# Designing an antibody Fv against a Paenibacillus XdhC family protein

Target, an XdhC family protein from Paenibacillus (possibly a single domain): MEELIHALDDCRSEHRACVVATIVDVDGSAYRREGARCLIHTDGEVTGILSGGCIEEDLREHAQEVLRTLEPRKLLYDFRIGEDEVWGIGLGCNGAITVWLEPFDPVRAPDAADRICLLYTS

Starting Fv: VH: EVQLVESGGGLVQPGGSLRLSCAASGFTLNDYMSTWVRQAPGKGLEWVSYIWDEFGSTYYADSVKGRFTISRDNSKNTLYLQMNSLRAEDTAVYYCAREGLRRSPHGLDVWGQGTLVTVSS VL: DIQMTQSPSSLSASVGDRVTITCQASQDIDIFLNWYQQKPGKAPKLLIYDASKLQTGVPSRFSGSGSGTDFTFTISSLQPEDIATYYCQQDSYAPYTFGQGTKVEIK

Predicted starting complex, target first:
């Protein structure tokens, strides 16, 4: 029913892979909260917003590994540290987020494609 | 009173099939990642499979891929593990467990009591 | 797959002793390591998650530390009810992998 579900359905119908990134934990302040998601496409385009910019590019590199392995990954982004490394991310203030990366590949792992039909028709 | 209860274990011959069930109470399965973990007699813990509730994505250990199928019936709040082409090395106690992905804790915080599967001639 | 190596495989200690168990991951898993207690005939029980966070209802004598590849689990004062096998488990990468376990006994 949202932009994300529409984008996943497009991937399924076009037999294209992507990675779903979900915030699964927030410690302190963050731009988005637990449950927020984005899609990272094979061409590097991102559907949705997690952090207002900077973390999504870093997620893209990790997403390529997830697509190669088809194995989910949990990542920690700690915005409380580094006077310079998390500067753009620090707009969410003094927090840390844990992000779950999950592959969606309708060719190599078709089980996920069936679930979009269920979500869309509910 | 959060609880998971497995059932469906038993004795089966090699090459046979068995379906395990895991009934959840006190919480909604679809709000969590659901996992099967097994333990061969006298051995350690081995992850078998999980299903992620957001998109229903499923993942399997290499040792069971192609033979086992995890599924979930949200109307019955029940997790299943369909086990086909069973082998002697599949003999184990099978546990279902959950992980709270949107909230702490992030480990497997609720486990069932386990159900024994014995694959033997 | 990430290999998890626990040390020691077993130990025997007196009531009141400090017990330390280590777990090493074959690659960097950040803080994403959990510790479980399993008593004979029972399901595992989560004690520590995210390397150092104590699960609700778990006694404060249990603690965990570490990040990257090297992790430590400590019982500050061993109690008789702590007789169990303890497992580390990583959940940074699928498949989740467990250490081989550490059996703790009372002398």
């Amino acid at each position: 029913m949202e932009e994300l579900i529409h984008a996943l359905d497009d991937c399924r119908s076009e037999h294209r892979a992507c990675v779903v990134a979900t915030i699964v934990d927030v410690d302190g302040s963050a731009y988005r909260r637990e449950g927020a998601r984005c899609l990272i496409h094979t061409d590097g385009e991102v559907t949705g917003i997690l952090s207002g910019g900077c973390i999504e590019e870093d997620l893209r590199e990790h997403a390529q590994e997830v697509l190669r392995t088809l194995e989910p990954r949990k990542l920690l982004y700690d915005f409380r540290i580094g006077e310079d490394e998390v500067w753009g991310i620090g707009l969410g203030c003094n927090g840390a987020i844990t992000v779950w990366l999950e592959p969606f590949d309708p060719v190599r792992a078709p089980d996920a494609a069936d679930r979009i039909c269920l979500l869309y028709t509910s | 009173e959060v609880q998971l209860v497995e059932s469906g274990g038993g004795l089966v011959q090699p090459g046979g099939s068995l379906r395990l069930s895991c009934a959840a109470s006190g919480f909604t399965l679809n709000d969590y990642m659901s996992t099967w973990v097994r333990q061969a007699p006298g051995k350690g813990l081995e992850w078998v499979s999980y299903i992620w509730d957001e998109f229903g994505s499923t993942y399997y250990a290499d040792s069971v891929k192609g033979r086992f199928t995890i599924s979930r019936d949200n109307s019955k709040n029940t997790l299943y593990l369909q086990m086909n082409s069973l082998r002697a090395e599949d003999t184990a106690v099978y546990y279902c467990a959950r992980e709270g992905l949107r909230r702490s804790p992030h480990g497997l915080d609720v486990w069932g009591q386990g159900t024994l599967v014995t694959v033997s001639s | 797959d990430i290999q998890m190596t626990q040390s020691p495989s077993s130990l025997s200690a007196s009531v009141g002793d400090r017990v330390t168990i280590t777990c090493q991951a074959s690659q960097d898993i950040d803080i994403f390591l959990n510790w479980y207690q399993q008593k004979p005939g029972k399901a595992p029980k989560l004690l520590i998650y995210d390397a150092s966070k104590l699960q609700t209802g778990v006694p404060s004598r249990f603690s965990g530390s570490g990040s990257g590849t090297d992790f430590t689990f400590t019982i500050s004062s061993l109690q008789p009810e702590d007789i169990a096998t303890y497992y580390c488990q990583q959940d940074s990468y699928a498949p989740y992998t467990f250490g081989q376990g550490t059996k703790v006994e009372i002398k």

The site is a face of β-strands bearing V24, R37, R73 to L76, W100 and E102, flanked by the L70–P72 loop and a helix carrying R115 and L119. Antibody residues are labelled heavy-chain or light-chain, and unlabelled residues are the target's. Numbering is sequential along each chain.

All structures and changes in binding described here are computed, not measured. Each round edits the reference, the best design so far, and is compared with it.

## The strand face and its edges

Round 1 combines heavy-chain G56F/Y59S/L101F with light-chain F32P. The original residues respectively make a backbone hydrogen bond to R115, cover P72 and P103, touch V24, and lie across K74, L75, L76 and T98. Computed binding goes down, and the model finds no reliable pose. Losing two aromatic contacts is a plausible cause, though no edit is isolated.

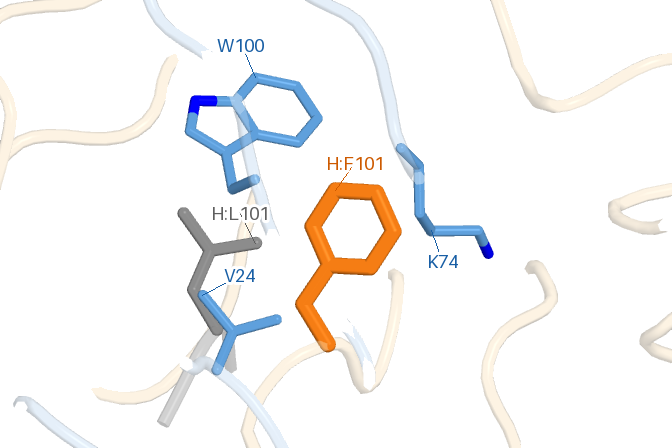
Heavy-chain L101F near V24, K74 and W100, with the old side chain gray, the new one orange and target residues blue. These views use one predicted model apiece and draw its polar contacts as dashes; the text goes by what most predictions agree on, which may be fewer bonds.

Round 2 tries heavy-chain W52L/L101Q, at residues resting on E102 and V24. The variant is far less likely to bind, by the model, and its placement is uncertain. A smaller side chain at one position and a polar one at the other probably cover the strands poorly.

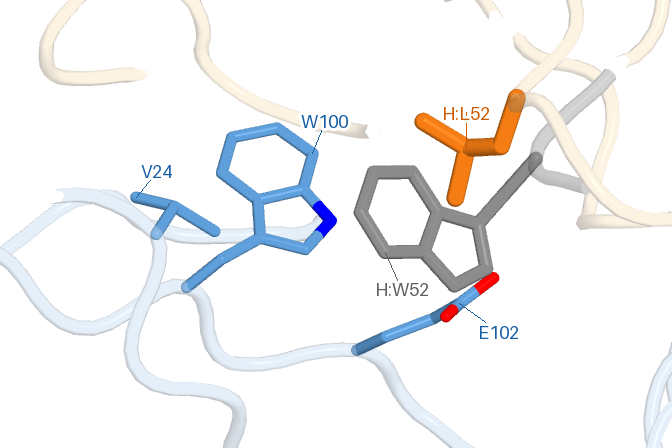
Heavy-chain W52L beside V24, W100 and E102.

Round 3 joins heavy-chain F55Y/L101I to light-chain D91L/Y93R. The old heavy-chain residues touch L8, V20, R37 and V24, while the light-chain pair makes a salt bridge to K74 and a hydrogen bond to R73. This is a poorer predicted binder. Heavy-chain Y55 hydrogen-bonds to R37 and I101 keeps V24, but the K74 salt bridge is gone. Light-chain R93 pairs with E65 while sitting against the like-charged R73, so the charge changes may be responsible.

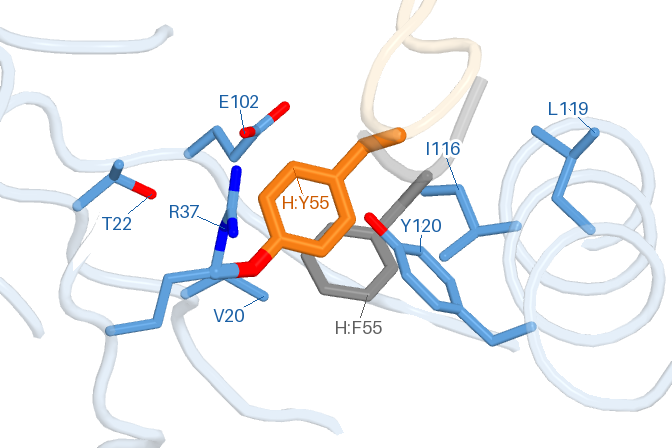
Heavy-chain F55Y among V20, R37, L119 and Y120.

Round 4 makes heavy-chain S57K/Y59S and light-chain I31L/K53F. The old residues respectively hydrogen-bond to E102, cover P72 and P103, touch L76 and graze D25. The set is predicted to impair binding severely, and no dependable pose emerges. Lysine could complement E102 in charge, but may be too long for the serine's place.

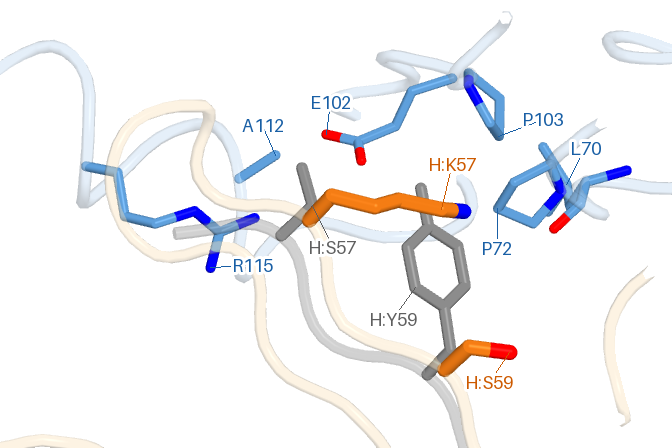
Heavy-chain S57K/Y59S laid onto the reference pose, near P72, E102 and P103.

## CDR-H2, R37 and the helix

Round 5 introduces heavy-chain F55L/T58I/R102K. The phenylalanine contacts L8, V20 and R37, the threonine brushes R115, and the arginine lies near the like-charged R37. Computed binding goes up, and this becomes the reference. Heavy-chain I58 now leans on R115, L55 touches M1 and R37, and K102 remains near R37. Heavy-chain Y50 gains a hydrogen bond to E102, W52 reaches T22, and D53 takes over the R37 salt bridge from E54. A better-seated CDR-H2 may explain the gain.

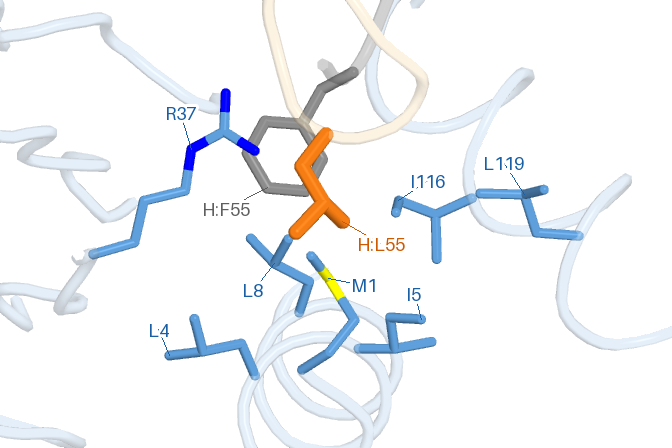
Heavy-chain F55L near M1, L8 and R37.

Round 6 pairs heavy-chain G56S/S57D with light-chain F32V. The glycine backbone bonds to R115, the serine bonds to E102, and the phenylalanine spans K74 to L76 and T98. The design is a much poorer predicted binder, with no trustworthy pose. Aspartate would likely repel E102, and valine offers little of the ring's surface.

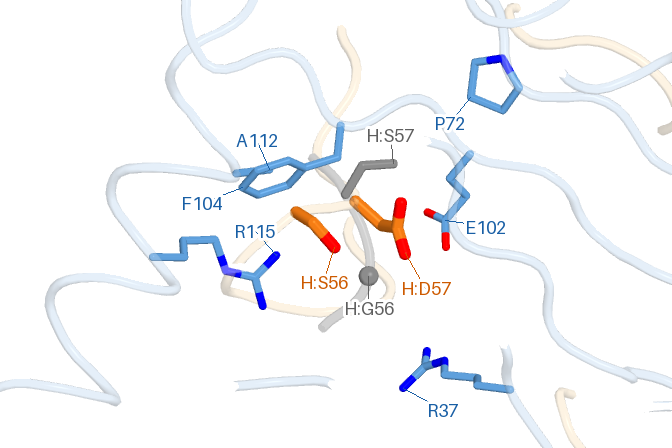
Heavy-chain G56S/S57D laid onto the reference pose, near E102 and R115.

In round 7, heavy-chain D53G/Y59N replaces an aspartate bonded to R37 and R115 and a tyrosine resting on P72. Computed binding falls sharply. The glycine makes no lasting contact, and the asparagine only skims E71 and P72. Losing the ring against the proline may matter, although the two edits cannot be separated.

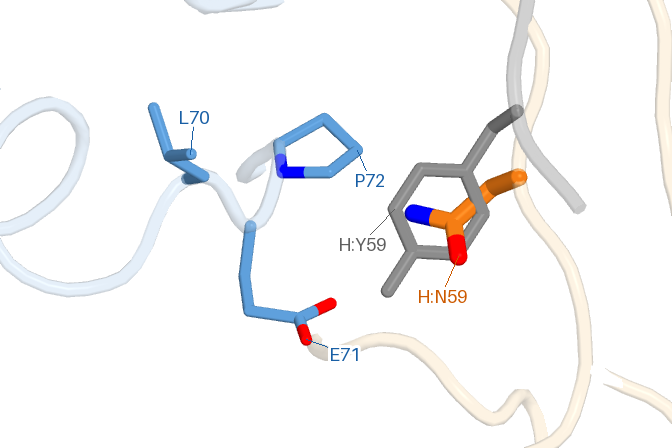
Heavy-chain Y59N beside L70, E71 and P72.

Round 8 tests heavy-chain I58F with light-chain I31L/Y96I, whose original residues touch R115, L76 and W100 respectively. By the model, binding becomes far less likely. The first two contacts survive, but light-chain I96 leaves W100, and heavy-chain Y50 and W52 lose contacts with E102. Removing an aromatic neighbour of W100 may loosen the centre of the interface.

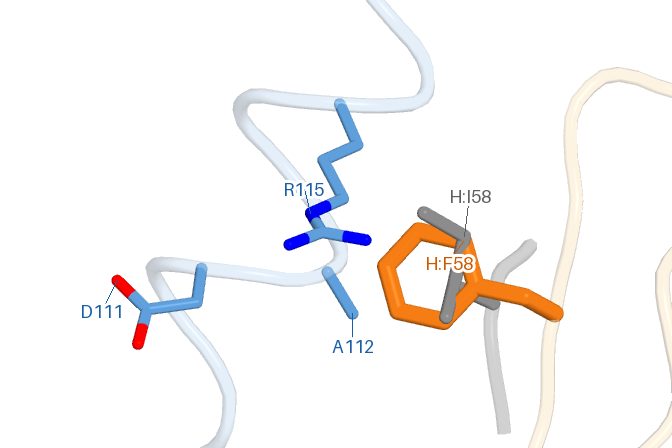
Heavy-chain I58F near D111, A112 and R115.

Round 9 makes heavy-chain S34M/D53E/G56N/L101I. The serine has no stable contact, the aspartate pairs with R37, both aspartate and glycine make backbone hydrogen bonds to R115, and the leucine touches V24 and W100. The edits are predicted to improve binding and are carried forward. Heavy-chain N56 bonds to the R115 backbone and lies against R115 and L119, while E53 only grazes L119, and M34 and I101 have no steady contact. Heavy-chain P105 and light-chain S92 gain hydrogen bonds to K74 and R73, which may help. The R37 salt bridge of heavy-chain D53 appears dispensable.

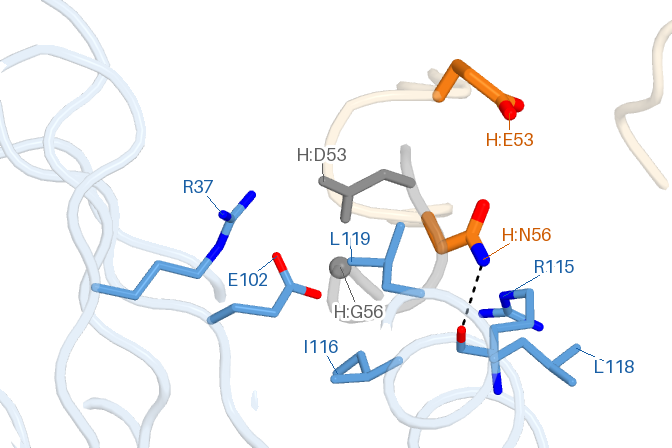
Heavy-chain D53E/G56N near R37, R115 and L119.

## The P72 loop and the surrounding contacts

Round 10 combines heavy-chain N30S, a position without steady contact, and light-chain A94T, where alanine touches P72 and bonds to it backbone to backbone. The result is a better predicted binder and the new reference. The threonine keeps both contacts and adds a hydrogen bond to the P72 backbone. Heavy-chain S30 stays clear of the target, while I58 gains a backbone bond to R115. The added hydroxyl is a likely, though unproven, contributor.

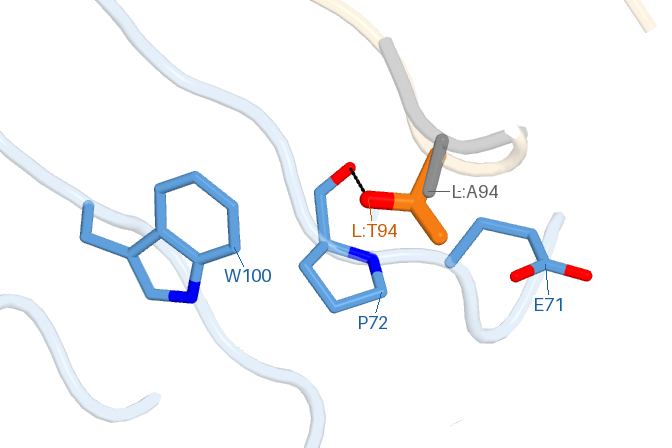
Light-chain A94T beside E71, P72 and W100.

Round 11 tries heavy-chain L55P with light-chain I31D/Y93S. The leucine now sits on T22 and W100, the isoleucine on L76, and the tyrosine bonds to and lies against R73. These changes are predicted to diminish binding greatly. The proline and aspartate make only glancing contacts, and the serine bonds to the P72 backbone instead of R73. Light-chain S92 and T94 each lose a hydrogen bond to the target backbone. Reduced nonpolar packing probably contributes.

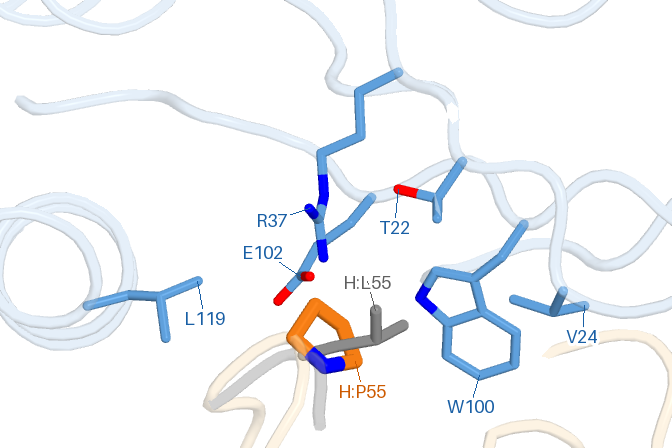
Heavy-chain L55P near T22, V24 and W100.

Round 12 makes heavy-chain N56G/L108I. The asparagine contacts R115 and L119, and the leucine has no steady partner. Computed binding is essentially unchanged, so the reference stays. The glycine merely brushes the helix, while heavy-chain H106 gains a hydrogen bond to D25. Either that compensates, or the asparagine contributes little.

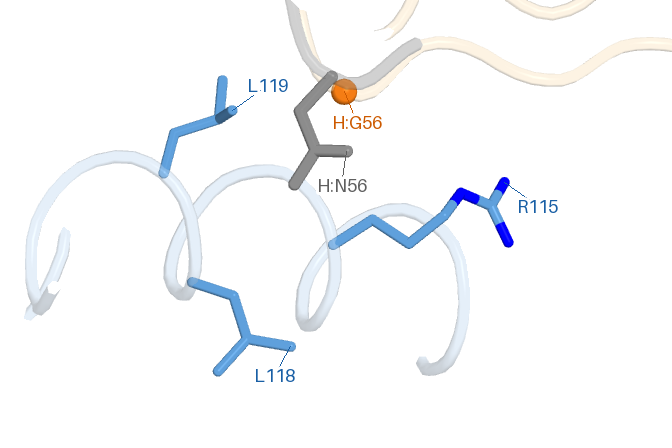
Heavy-chain N56G beside R115, L118 and L119.

Round 13 joins heavy-chain S57A to light-chain D28Y/Y93T/T94V. In that order, the old residues bond to E102, graze R73, bond to R73 and bond to P72. Computed binding drops steeply. Light-chain Y28 and T93 find new hydrogen bonds to R73 and P72, but heavy-chain A57 and light-chain V94 lose theirs. Both still touch their partners, suggesting that contact alone does not replace a well-placed hydroxyl.

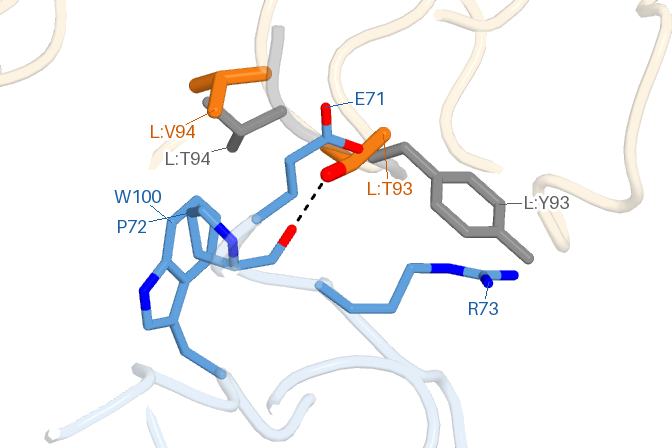
Light-chain Y93T/T94V near E71, P72 and R73.

## W100, E102 and the R73 strand

Round 14 is heavy-chain Y50Q/S57N, changing a ring against W100 and a hydroxyl bonded to E102. The design is much less likely to bind, by the model. The asparagine keeps the E102 bond, but the glutamine scarcely reaches W100, and heavy-chain I58 and Y59 lose contacts with R115 and E102. Lost aromatic packing or crowding by the larger asparagine could be the cause.

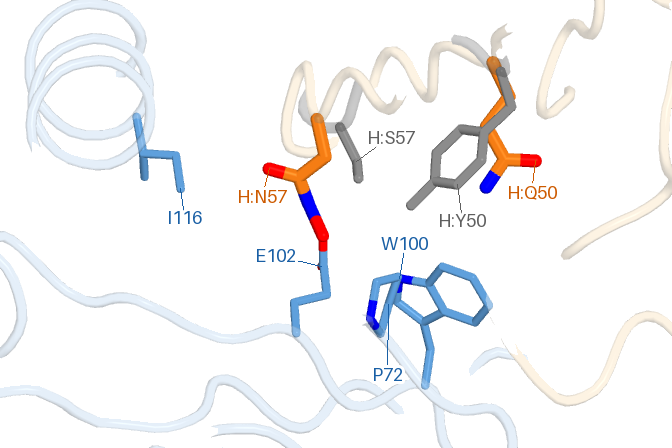
Heavy-chain Y50Q/S57N beside P72, W100 and E102.

Round 15 combines heavy-chain L55M/S104D with light-chain Y93R/P95L. The leucine covers T22 and W100, the serine bonds to D25, the tyrosine bonds to R73, and the proline grazes E71. The combination is predicted to impair binding heavily. The methionine shifts to E102, the aspartate loses contact, the arginine abuts R73, and the new leucine touches E71. Replacing two hydrogen-bonding residues with ones charged like their partners probably hurts.

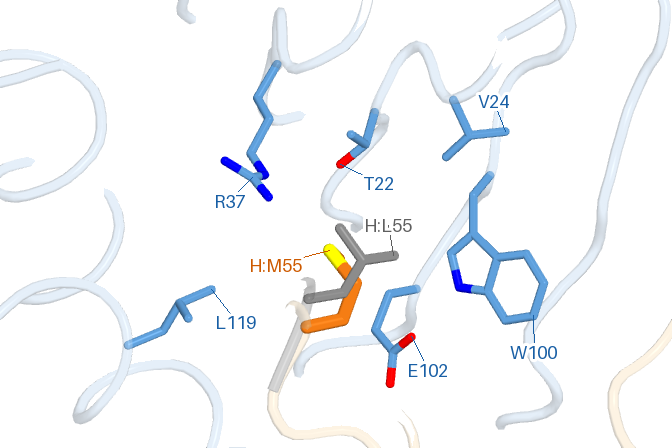
Heavy-chain L55M near T22, W100 and E102.

Round 16 makes heavy-chain P105Y and light-chain F32K/Y93Q/T94R. The proline and phenylalanine both touch K74, the latter also L75, L76 and T98, while the tyrosine and threonine bond to R73 and P72. This is a far poorer predicted binder that the model cannot place reliably. New positive charges near R73 and K74 are a plausible reason.

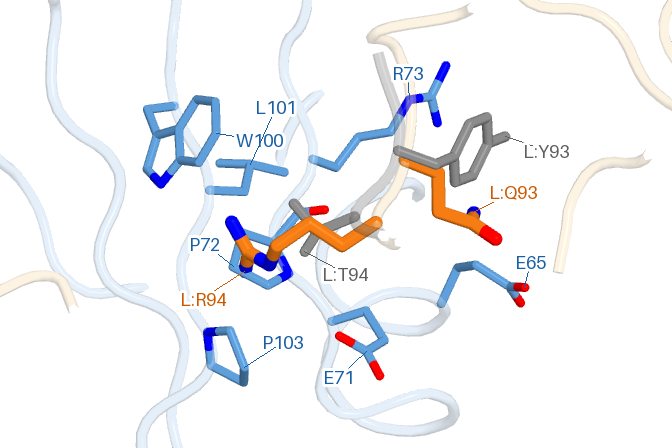
Light-chain Y93Q/T94R laid onto the reference pose, near E71, P72 and R73.

## The whole interface

The best design comes from round 10 and carries heavy-chain N30S/S34M/D53E/F55L/G56N/T58I/L101I/R102K and light-chain A94T. It is a far better predicted binder than the start, with a confidently modelled interface.

Final Fv: VH: EVQLVESGGGLVQPGGSLRLSCAASGFTLSDYMMTWVRQAPGKGLEWVSYIWEELNSIYYADSVKGRFTISRDNSKNTLYLQMNSLRAEDTAVYYCAREGIKRSPHGLDVWGQGTLVTVSS VL: DIQMTQSPSSLSASVGDRVTITCQASQDIDIFLNWYQQKPGKAPKLLIYDASKLQTGVPSRFSGSGSGTDFTFTISSLQPEDIATYYCQQDSYTPYTFGQGTKVEIK

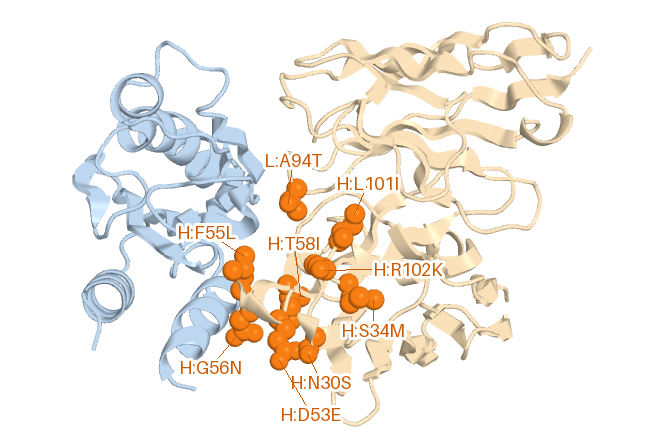
The final complex, with the target pale blue, the binder pale orange and side chains that differ from the start as orange spheres.

Since edits always come in groups, single-position preferences remain inferences. The predictions favor nonpolar cover for W100, from heavy-chain M33, Y50, W52 and L55, and aromatic rings at heavy-chain 59 against P72 and light-chain 32 across K74 to L76. Isoleucine suits light-chain 31 on L76 and heavy-chain 58 on R115.

For the polar contacts, they favor small hydroxyl residues: heavy-chain S57 for E102, heavy-chain S104 for D25, light-chain S92 for R73 and the K74 backbone, and light-chain T94 for the P72 backbone. Light-chain Y93 suits R73, and light-chain D91 supplies the counter-charge for K74. Heavy-chain 56 appears to accept either glycine or asparagine.

The predictions argue against stripping the central aromatic rings, replacing heavy-chain S57, adding positive charge near R73 and K74, or adding negative charge near E102 and D25.